Engineer: The target is small ribosomal subunit protein uS10 from an unclassified Mycoplasma: MQKLRIRLKAYDSKVLDESIKKIVEVLQGLEADIRGPIPLPTKIEKYTILRSVHKHKDSREQFERRTHVRLMDIYNPNNNIINKLKSLSLPSSVNIEIKF

The starting antibody Fv, numbered sequentially along each chain, is: VH: QVQLPESGPRLVKPSETLSLTCSVSGESVNRDDVIWTWIRQHPGKGLEWIGNIYRNGFNNYSPSLKTRLTISIDTSKNQFYLRLNSATAADTAVYYCARTVALIISEDNYVWIIDVWGQGTTVTVSS VL: DIVMTQSPLSLPVTPGEPASISCRSSQSLLDSDGDNALDWYLQKPGQSPQLLIYLASIRESGVPDRFSGSGSGTYFTLKISRVEAEDVGVYYCMQSIDIELTFGQGTKVEIK

Computed backbone of the complex, before any changes:
Amino acid sequence: MQKLRIRLKAYDSKVLDESIKKIVEVLQGLEADIRGPIPLPTKIEKYTILRSVHKHKDSREQFERRTHVRLMDIYNPNNNIINKLKSLSLPSSVNIEIKF
Amino acid sequence: QVQLPESGPRLVKPSETLSLTCSVSGESVNRDDVIWTWIRQHPGKGLEWIGNIYRNGFNNYSPSLKTRLTISIDTSKNQFYLRLNSATAADTAVYYCARTVALIISEDNYVWIIDVWGQGTTVTVSS
Amino acid sequence: DIVMTQSPLSLPVTPGEPASISCRSSQSLLDSDGDNALDWYLQKPGQSPQLLIYLASIRESGVPDRFSGSGSGTYFTLKISRVEAEDVGVYYCMQSIDIELTFGQGTKVEIK
């Protein structure tokens, strides 16, 4: 049984989930055998930055960057499915990683 | 504290639809880091995973049930649902709703666990 | 589908003695990160199941250290070093290497 595992990543969970919905619809149209998508833990990266020359000590800023991740499996993908995955038109903010 | 009470008819006639509701309290079903799960336990037997649903309506079904199974979610009511068509005596079981989460073990390692279970509701399928 | 097979299905025990439950999977549970996607649950009488062990060997918070898990690939073992009366119930292994989860048949542990 061959399984293709896909991780999709984005900083905006709404953009990520909308992109995934379109991918699933395309793959279902090709009769792909899909599992997921399911959420993986959100990666949270925190930054503390002192502001520029005009900054008071109480003006420090904390930022966080959230990377949302979704996992999807495709069982026994045929060449048509693989070629479609390689040719996907996704927003530039959505990253796709494929593991065989 | 998160609670997952199950509700629905306790007696279902053969060939009819088994329908259950999980009413999530203590948090939103609209979380983007959990998956909502149905599990059942047959009399004198073990646990069987039925399927799950993510907040945007994507679901996964047990292969043995998927032709009869619908799992749905209503984020405005904070509920998710189980419908099993064409019920038979083999569907008699205790039904649990549950929360499945991933825990981060290290940078790239995750574990998926079922960390919150409902109390369970017994559904009997008989004439 | 991944079939999970537990042995024994019934395990009568004497308090204070060790107990061992095995779980065999029809496919390897090693994921791409080298972790075994195998969990153990305990369902005490009249209760919902609760997690004991995840990733084959890691105890969940609050689980006594008399419980230990081991194994890799297709064969796994849950051991109780000294059984206590509160350990009675049904123990289940579960695989999570696939999104479609499957449980073993369960092992009923009861006092002799």

Where does it sit?

Analyst: Heavy-chain loops cover the target's I38 to P41 stretch and the helix carrying D17, while light CDR3 meets target R35. All structures and outcomes here are computed predictions, not measurements.

Engineer: What do heavy Y54H and F58M do?

Analyst: They are predicted to be neutral and are not kept. In CDR2, heavy H54 still touches target P39 but loses tyrosine's hydrogen bonds to D17 and R70. Heavy M58 preserves most of phenylalanine's packing, and new polar contacts elsewhere may compensate.

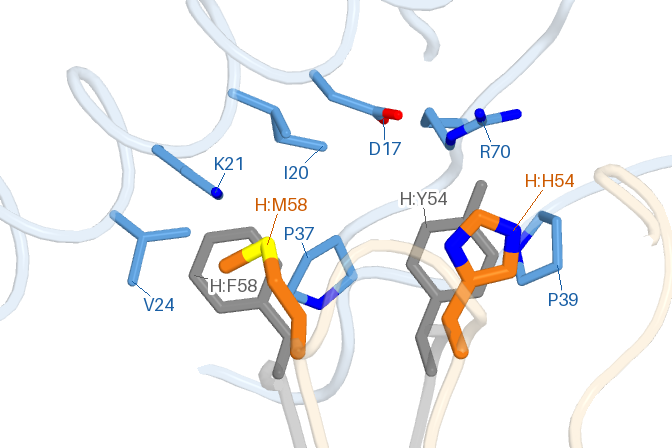
Heavy Y54H and F58M, with old side chains gray and new ones orange, near target D17, V24 and R70 in blue. The close-ups each come from a single predicted structure, whose polar contacts are dashed; the description keeps to bonds found in a majority of the models.

Engineer: And heavy A102G with light D33T?

Analyst: This variant is predicted to bind far better and becomes the best design so far. Heavy G102 largely gives up packing against target P41, and light T33 has no lasting contact. Elsewhere, heavy D32 gains a hydrogen bond to target S13, and heavy D108 a salt bridge to target K9. The mutated residues' own contacts don't explain the gain.

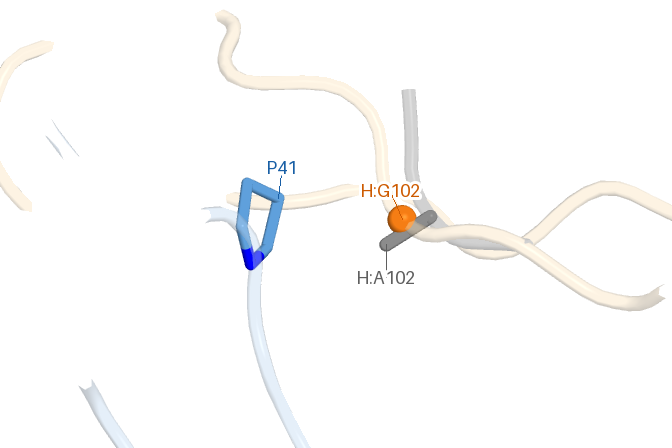
Heavy A102G beside target P41.

Engineer: What about heavy I35V, Y54K and L103F with light I99L?

Analyst: It scores far below the best design so far, with no reliable placement. Previously, heavy I35 and light I99 lay against target I38, and heavy Y54 bonded to target R70. Lysine might be repelled there, but no mutation is isolated.

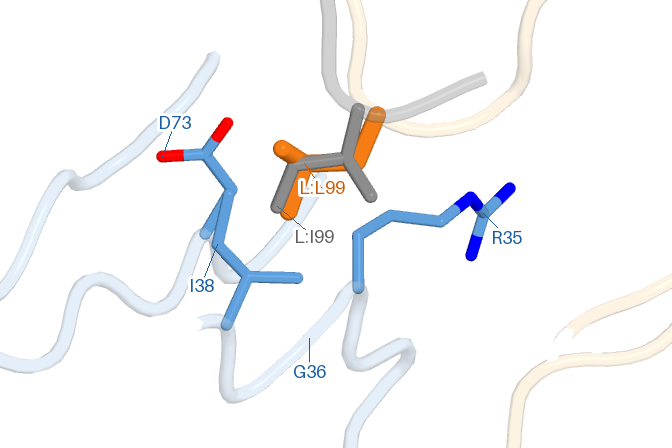
Light I99L with target R35, I38 and D73.

Engineer: Heavy D32G, Y54N, G102L and D108S?

Analyst: This is a far poorer predicted binder, and its position is uncertain. It removes side chains that bonded to target S13, D17, R70 and K9, which plausibly contributes.

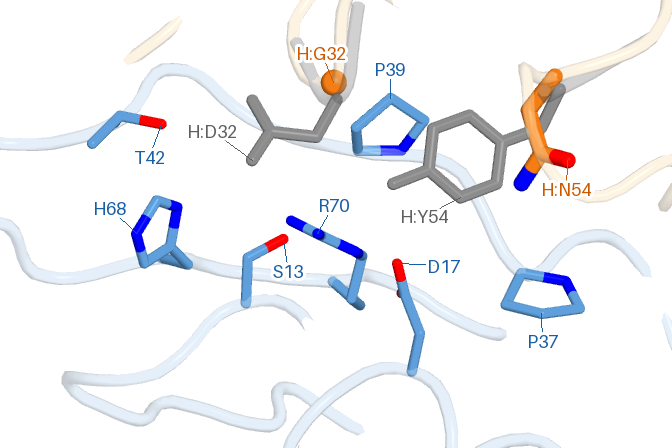
Heavy Y54N and D32G, overlaid on the earlier pose, near target S13, D17 and R70.

Engineer: How do heavy F58I and D108W fare?

Analyst: They are predicted to be beneficial and carry forward. Heavy I58 touches target K21, V24 and P37, as phenylalanine did. The pose shifts, and heavy W108 in CDR3 trades the salt bridge for packing across target R5, R7 and E97 to K99. Its broad ring probably suits the long side chains on these strands, though either mutation could contribute.

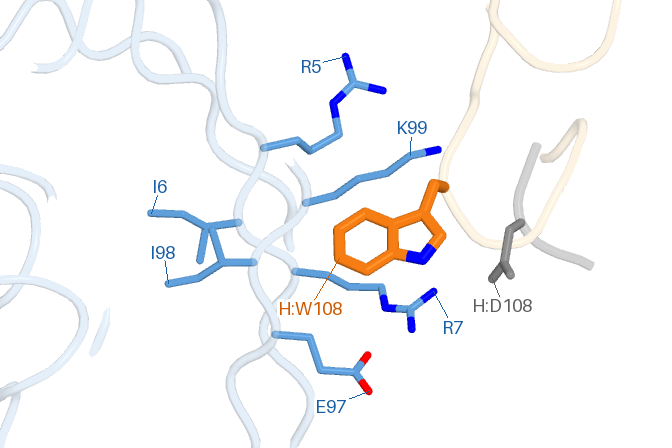
Heavy D108W near target R5, R7 and E97 to K99, with the old binder overlaid on the new pose.

Engineer: Then heavy G102A, I104Q, E107D and Y110F?

Analyst: This CDR3 variant is predicted to bind better and becomes the best design so far. Where tyrosine touched target L71, heavy F110 also reaches target R5, I38 and L40, a mostly hydrophobic patch that may favor losing the hydroxyl. Heavy Q104 adds target L40, while heavy A102 only grazes the loop. Heavy D107 loses the salt bridge to target R7 but keeps the backbone bond. The credit belongs to the set.

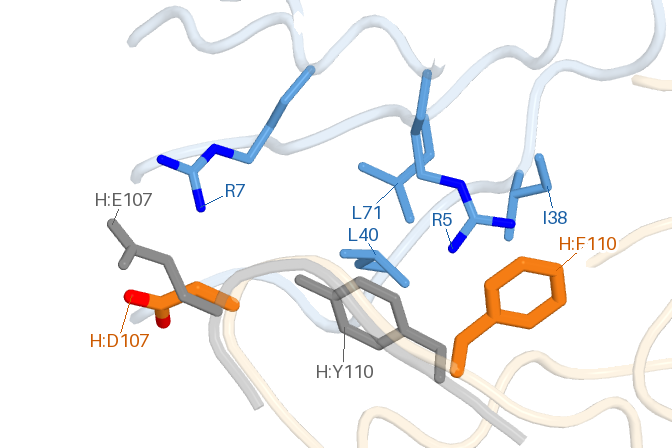
Heavy Y110F and E107D with target R5, R7, I38, L40 and L71.

Engineer: What about heavy D32N and R55S?

Analyst: They are predicted to be strongly deleterious. Heavy D32 formed a salt bridge with target R70, and heavy R55 with target D17. The neutral replacements keep neither, suggesting that charge pairing matters here.

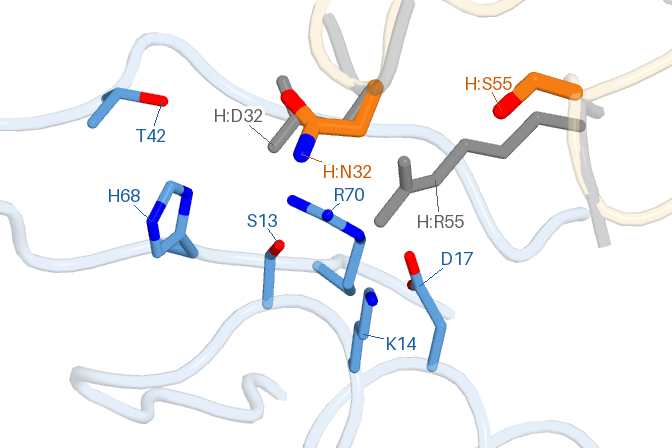
Heavy D32N and R55S near target S13, D17 and R70.

Engineer: Heavy D33E and N60D?

Analyst: The variant is inferior by the score. The longer heavy E33 gains hydrogen bonds to target T42, and heavy D60 retains the bond to target G36's backbone. However, light D98 loses its salt bridge to target R35, and heavy D32 its bond to target S13, perhaps outweighing the gains.

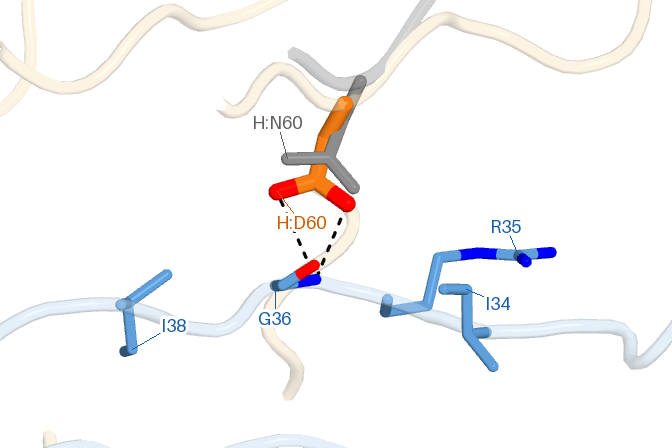
Heavy N60D beside target R35 and G36.

Engineer: And heavy R55E with Q104V?

Analyst: It is predicted to bind far worse. Heavy V104 keeps glutamine's contacts with target L40 and P41, whereas heavy E55 loses hold of target S13 and D17. Reversing the charge beside that aspartate is the likelier cause.

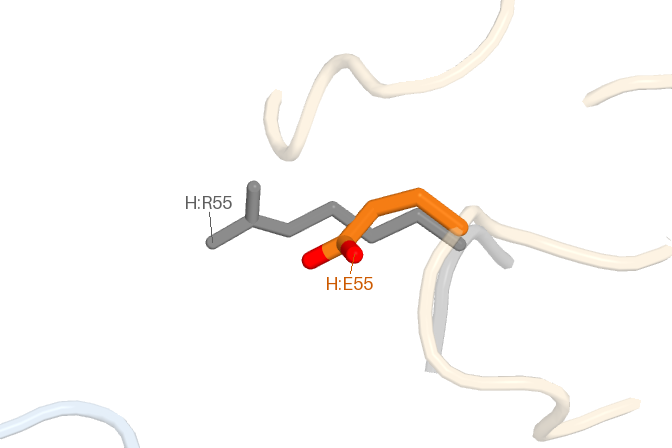
Heavy R55E, with the old binder overlaid on the new pose and no target residue close enough to draw.

Engineer: What do heavy D32E and D33E do?

Analyst: They score about level with the best design so far, which stays. In CDR1, heavy E32 preserves the salt bridge to target R70, and both glutamates hydrogen-bond to target T42. The added reach brings no evident advantage.

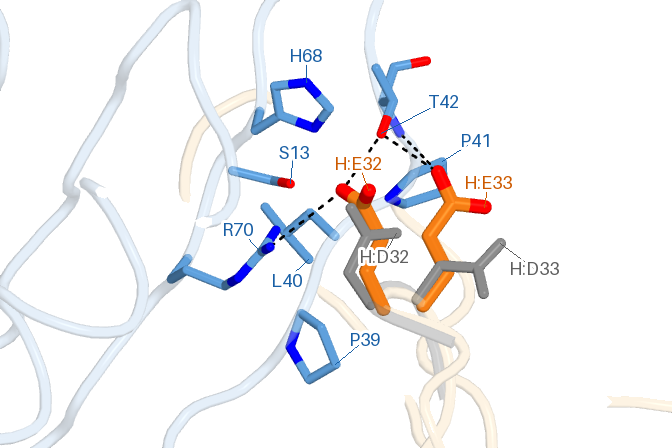
Heavy D32E and D33E near target T42, H68 and R70.

Engineer: Heavy D33T, Y54N and N56H with light E100K?

Analyst: That is a far poorer predicted binder, with a shifted pose. Heavy N54 and H56 lose the bonds to target D17, and heavy T33 remains marginal. Light K100 loses glutamate's salt bridge to target R35, possibly through repulsion.

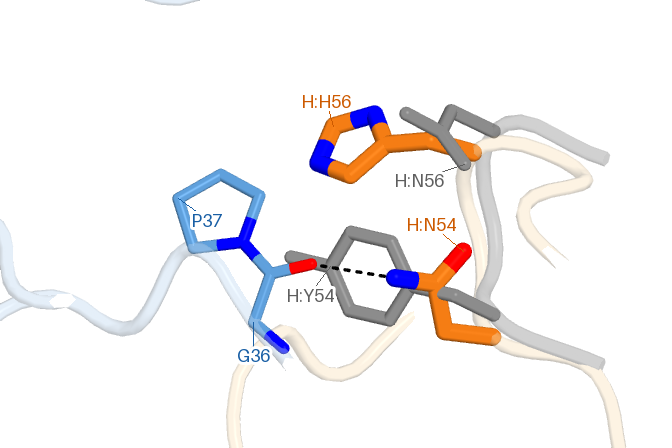
Heavy Y54N and N56H near target G36 and P37, with the old binder overlaid on the new pose.

Engineer: How about heavy D32S, D107Y and F110H with light E100Q?

Analyst: The set is predicted to be neutral and is not adopted. Heavy S32 and light Q100 give up salt bridges, and heavy H110 loses packing against target L40 and L71. Heavy Y107 adds packing and hydrogen bonds with target R7 and E97, which may offset that.

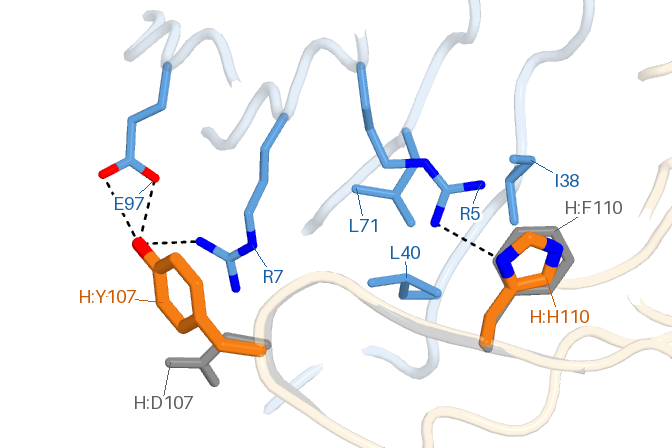
Heavy F110H and D107Y with target R5, R7, I38 and E97.

Engineer: Heavy I35M, N56D and D107Y with light I99V?

Analyst: It is far inferior by the score and docks differently. Heavy position 107 moves from target R7 to Q28 and I34, and light position 99 from target R35 to T42. Heavy D56 might be repelled by target D17, whose backbone asparagine bonded, but the rearrangement obscures the cause.

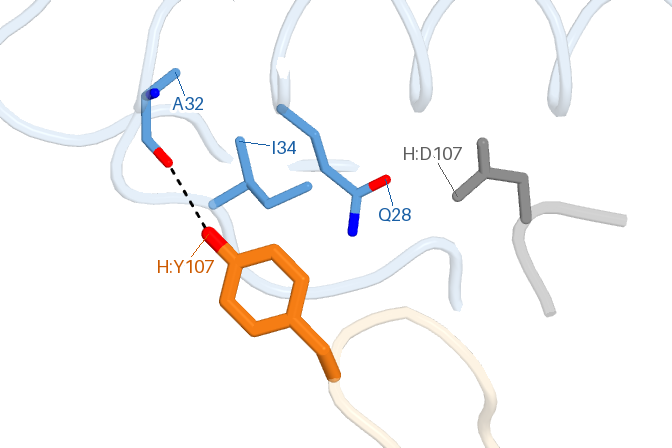
Heavy D107Y near target Q28 and I34, with the old binder overlaid on the new pose.

Engineer: And heavy R55G with N60D?

Analyst: The pair is predicted to bind far worse. Heavy G55 cannot pair with target D17, and heavy D60 now only brushes target G36. The earlier variant containing heavy N60D suffers less, which points toward the missing arginine.

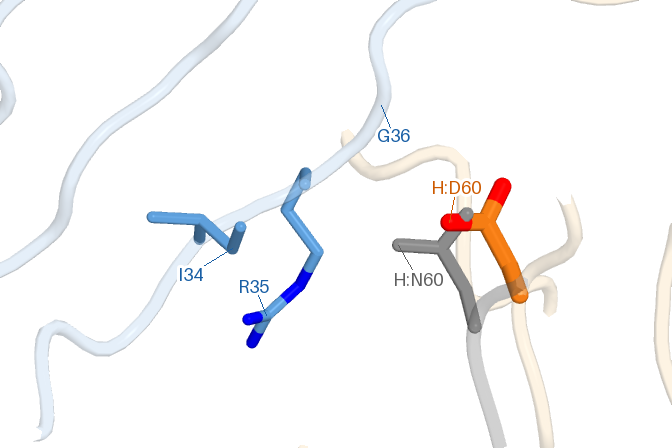
Heavy N60D with target I34, R35 and G36.

Engineer: What about heavy N56V, W108F and W112L with light E100L?

Analyst: It scores about the same and is not kept. Heavy V56 swaps hydrogen bonds for packing against target D17 and K21. Heavy F108 retains most strand contacts, heavy L112 still meets target I38, and light L100 touches target R35 without a salt bridge. Hydrophobic contact apparently suffices in this combination.

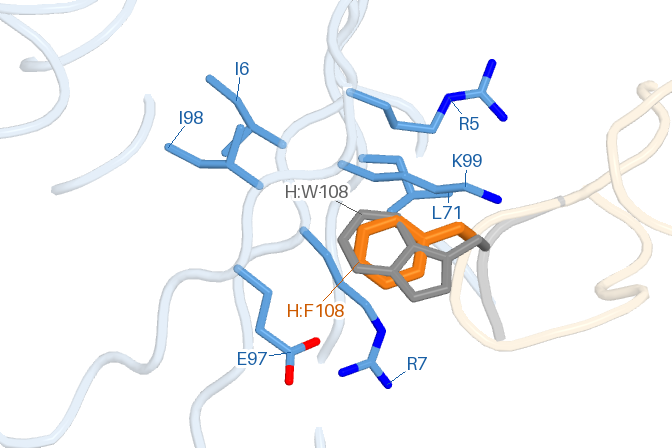
Heavy W108F near target R5, R7, E97 and K99.

Engineer: Which design is best overall?

Analyst: The one carrying light D33T and heavy F58I, I104Q, E107D, D108W and Y110F, with heavy A102 restored. It is predicted to bind far better than the start, with a confidently modelled interface: VH: QVQLPESGPRLVKPSETLSLTCSVSGESVNRDDVIWTWIRQHPGKGLEWIGNIYRNGINNYSPSLKTRLTISIDTSKNQFYLRLNSATAADTAVYYCARTVALQISDWNFVWIIDVWGQGTTVTVSS VL: DIVMTQSPLSLPVTPGEPASISCRSSQSLLDSTGDNALDWYLQKPGQSPQLLIYLASIRESGVPDRFSGSGSGTYFTLKISRVEAEDVGVYYCMQSIDIELTFGQGTKVEIK

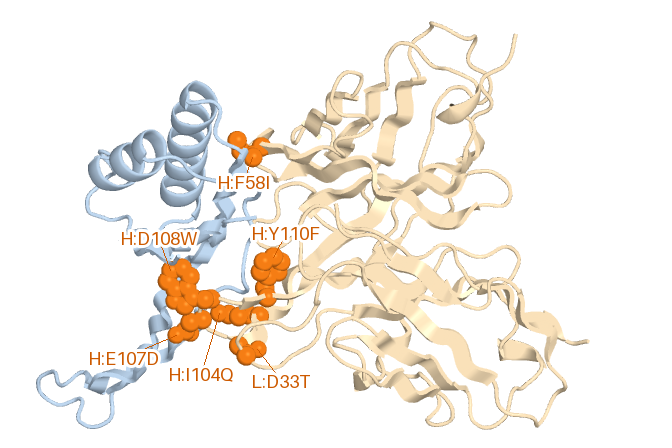
The final complex, with the target pale blue, the binder pale orange and changed side chains as orange spheres.

Engineer: What does this target want from a binder?

Analyst: The predictions favor arginine at heavy 55 facing target D17, and a ring at heavy 54 against target P39. They favor aromatics at heavy 108 over the target's strands and heavy 110 by target L40 and L71, plus a hydrophobic residue at heavy 58. Acids at heavy 32 and light 100 complement target R70 and R35, though both appear replaceable alongside other changes. The changes to avoid are replacing heavy R55 or putting lysine or asparagine at heavy 54: every such variant is predicted to bind far worse, although each also carries other mutations.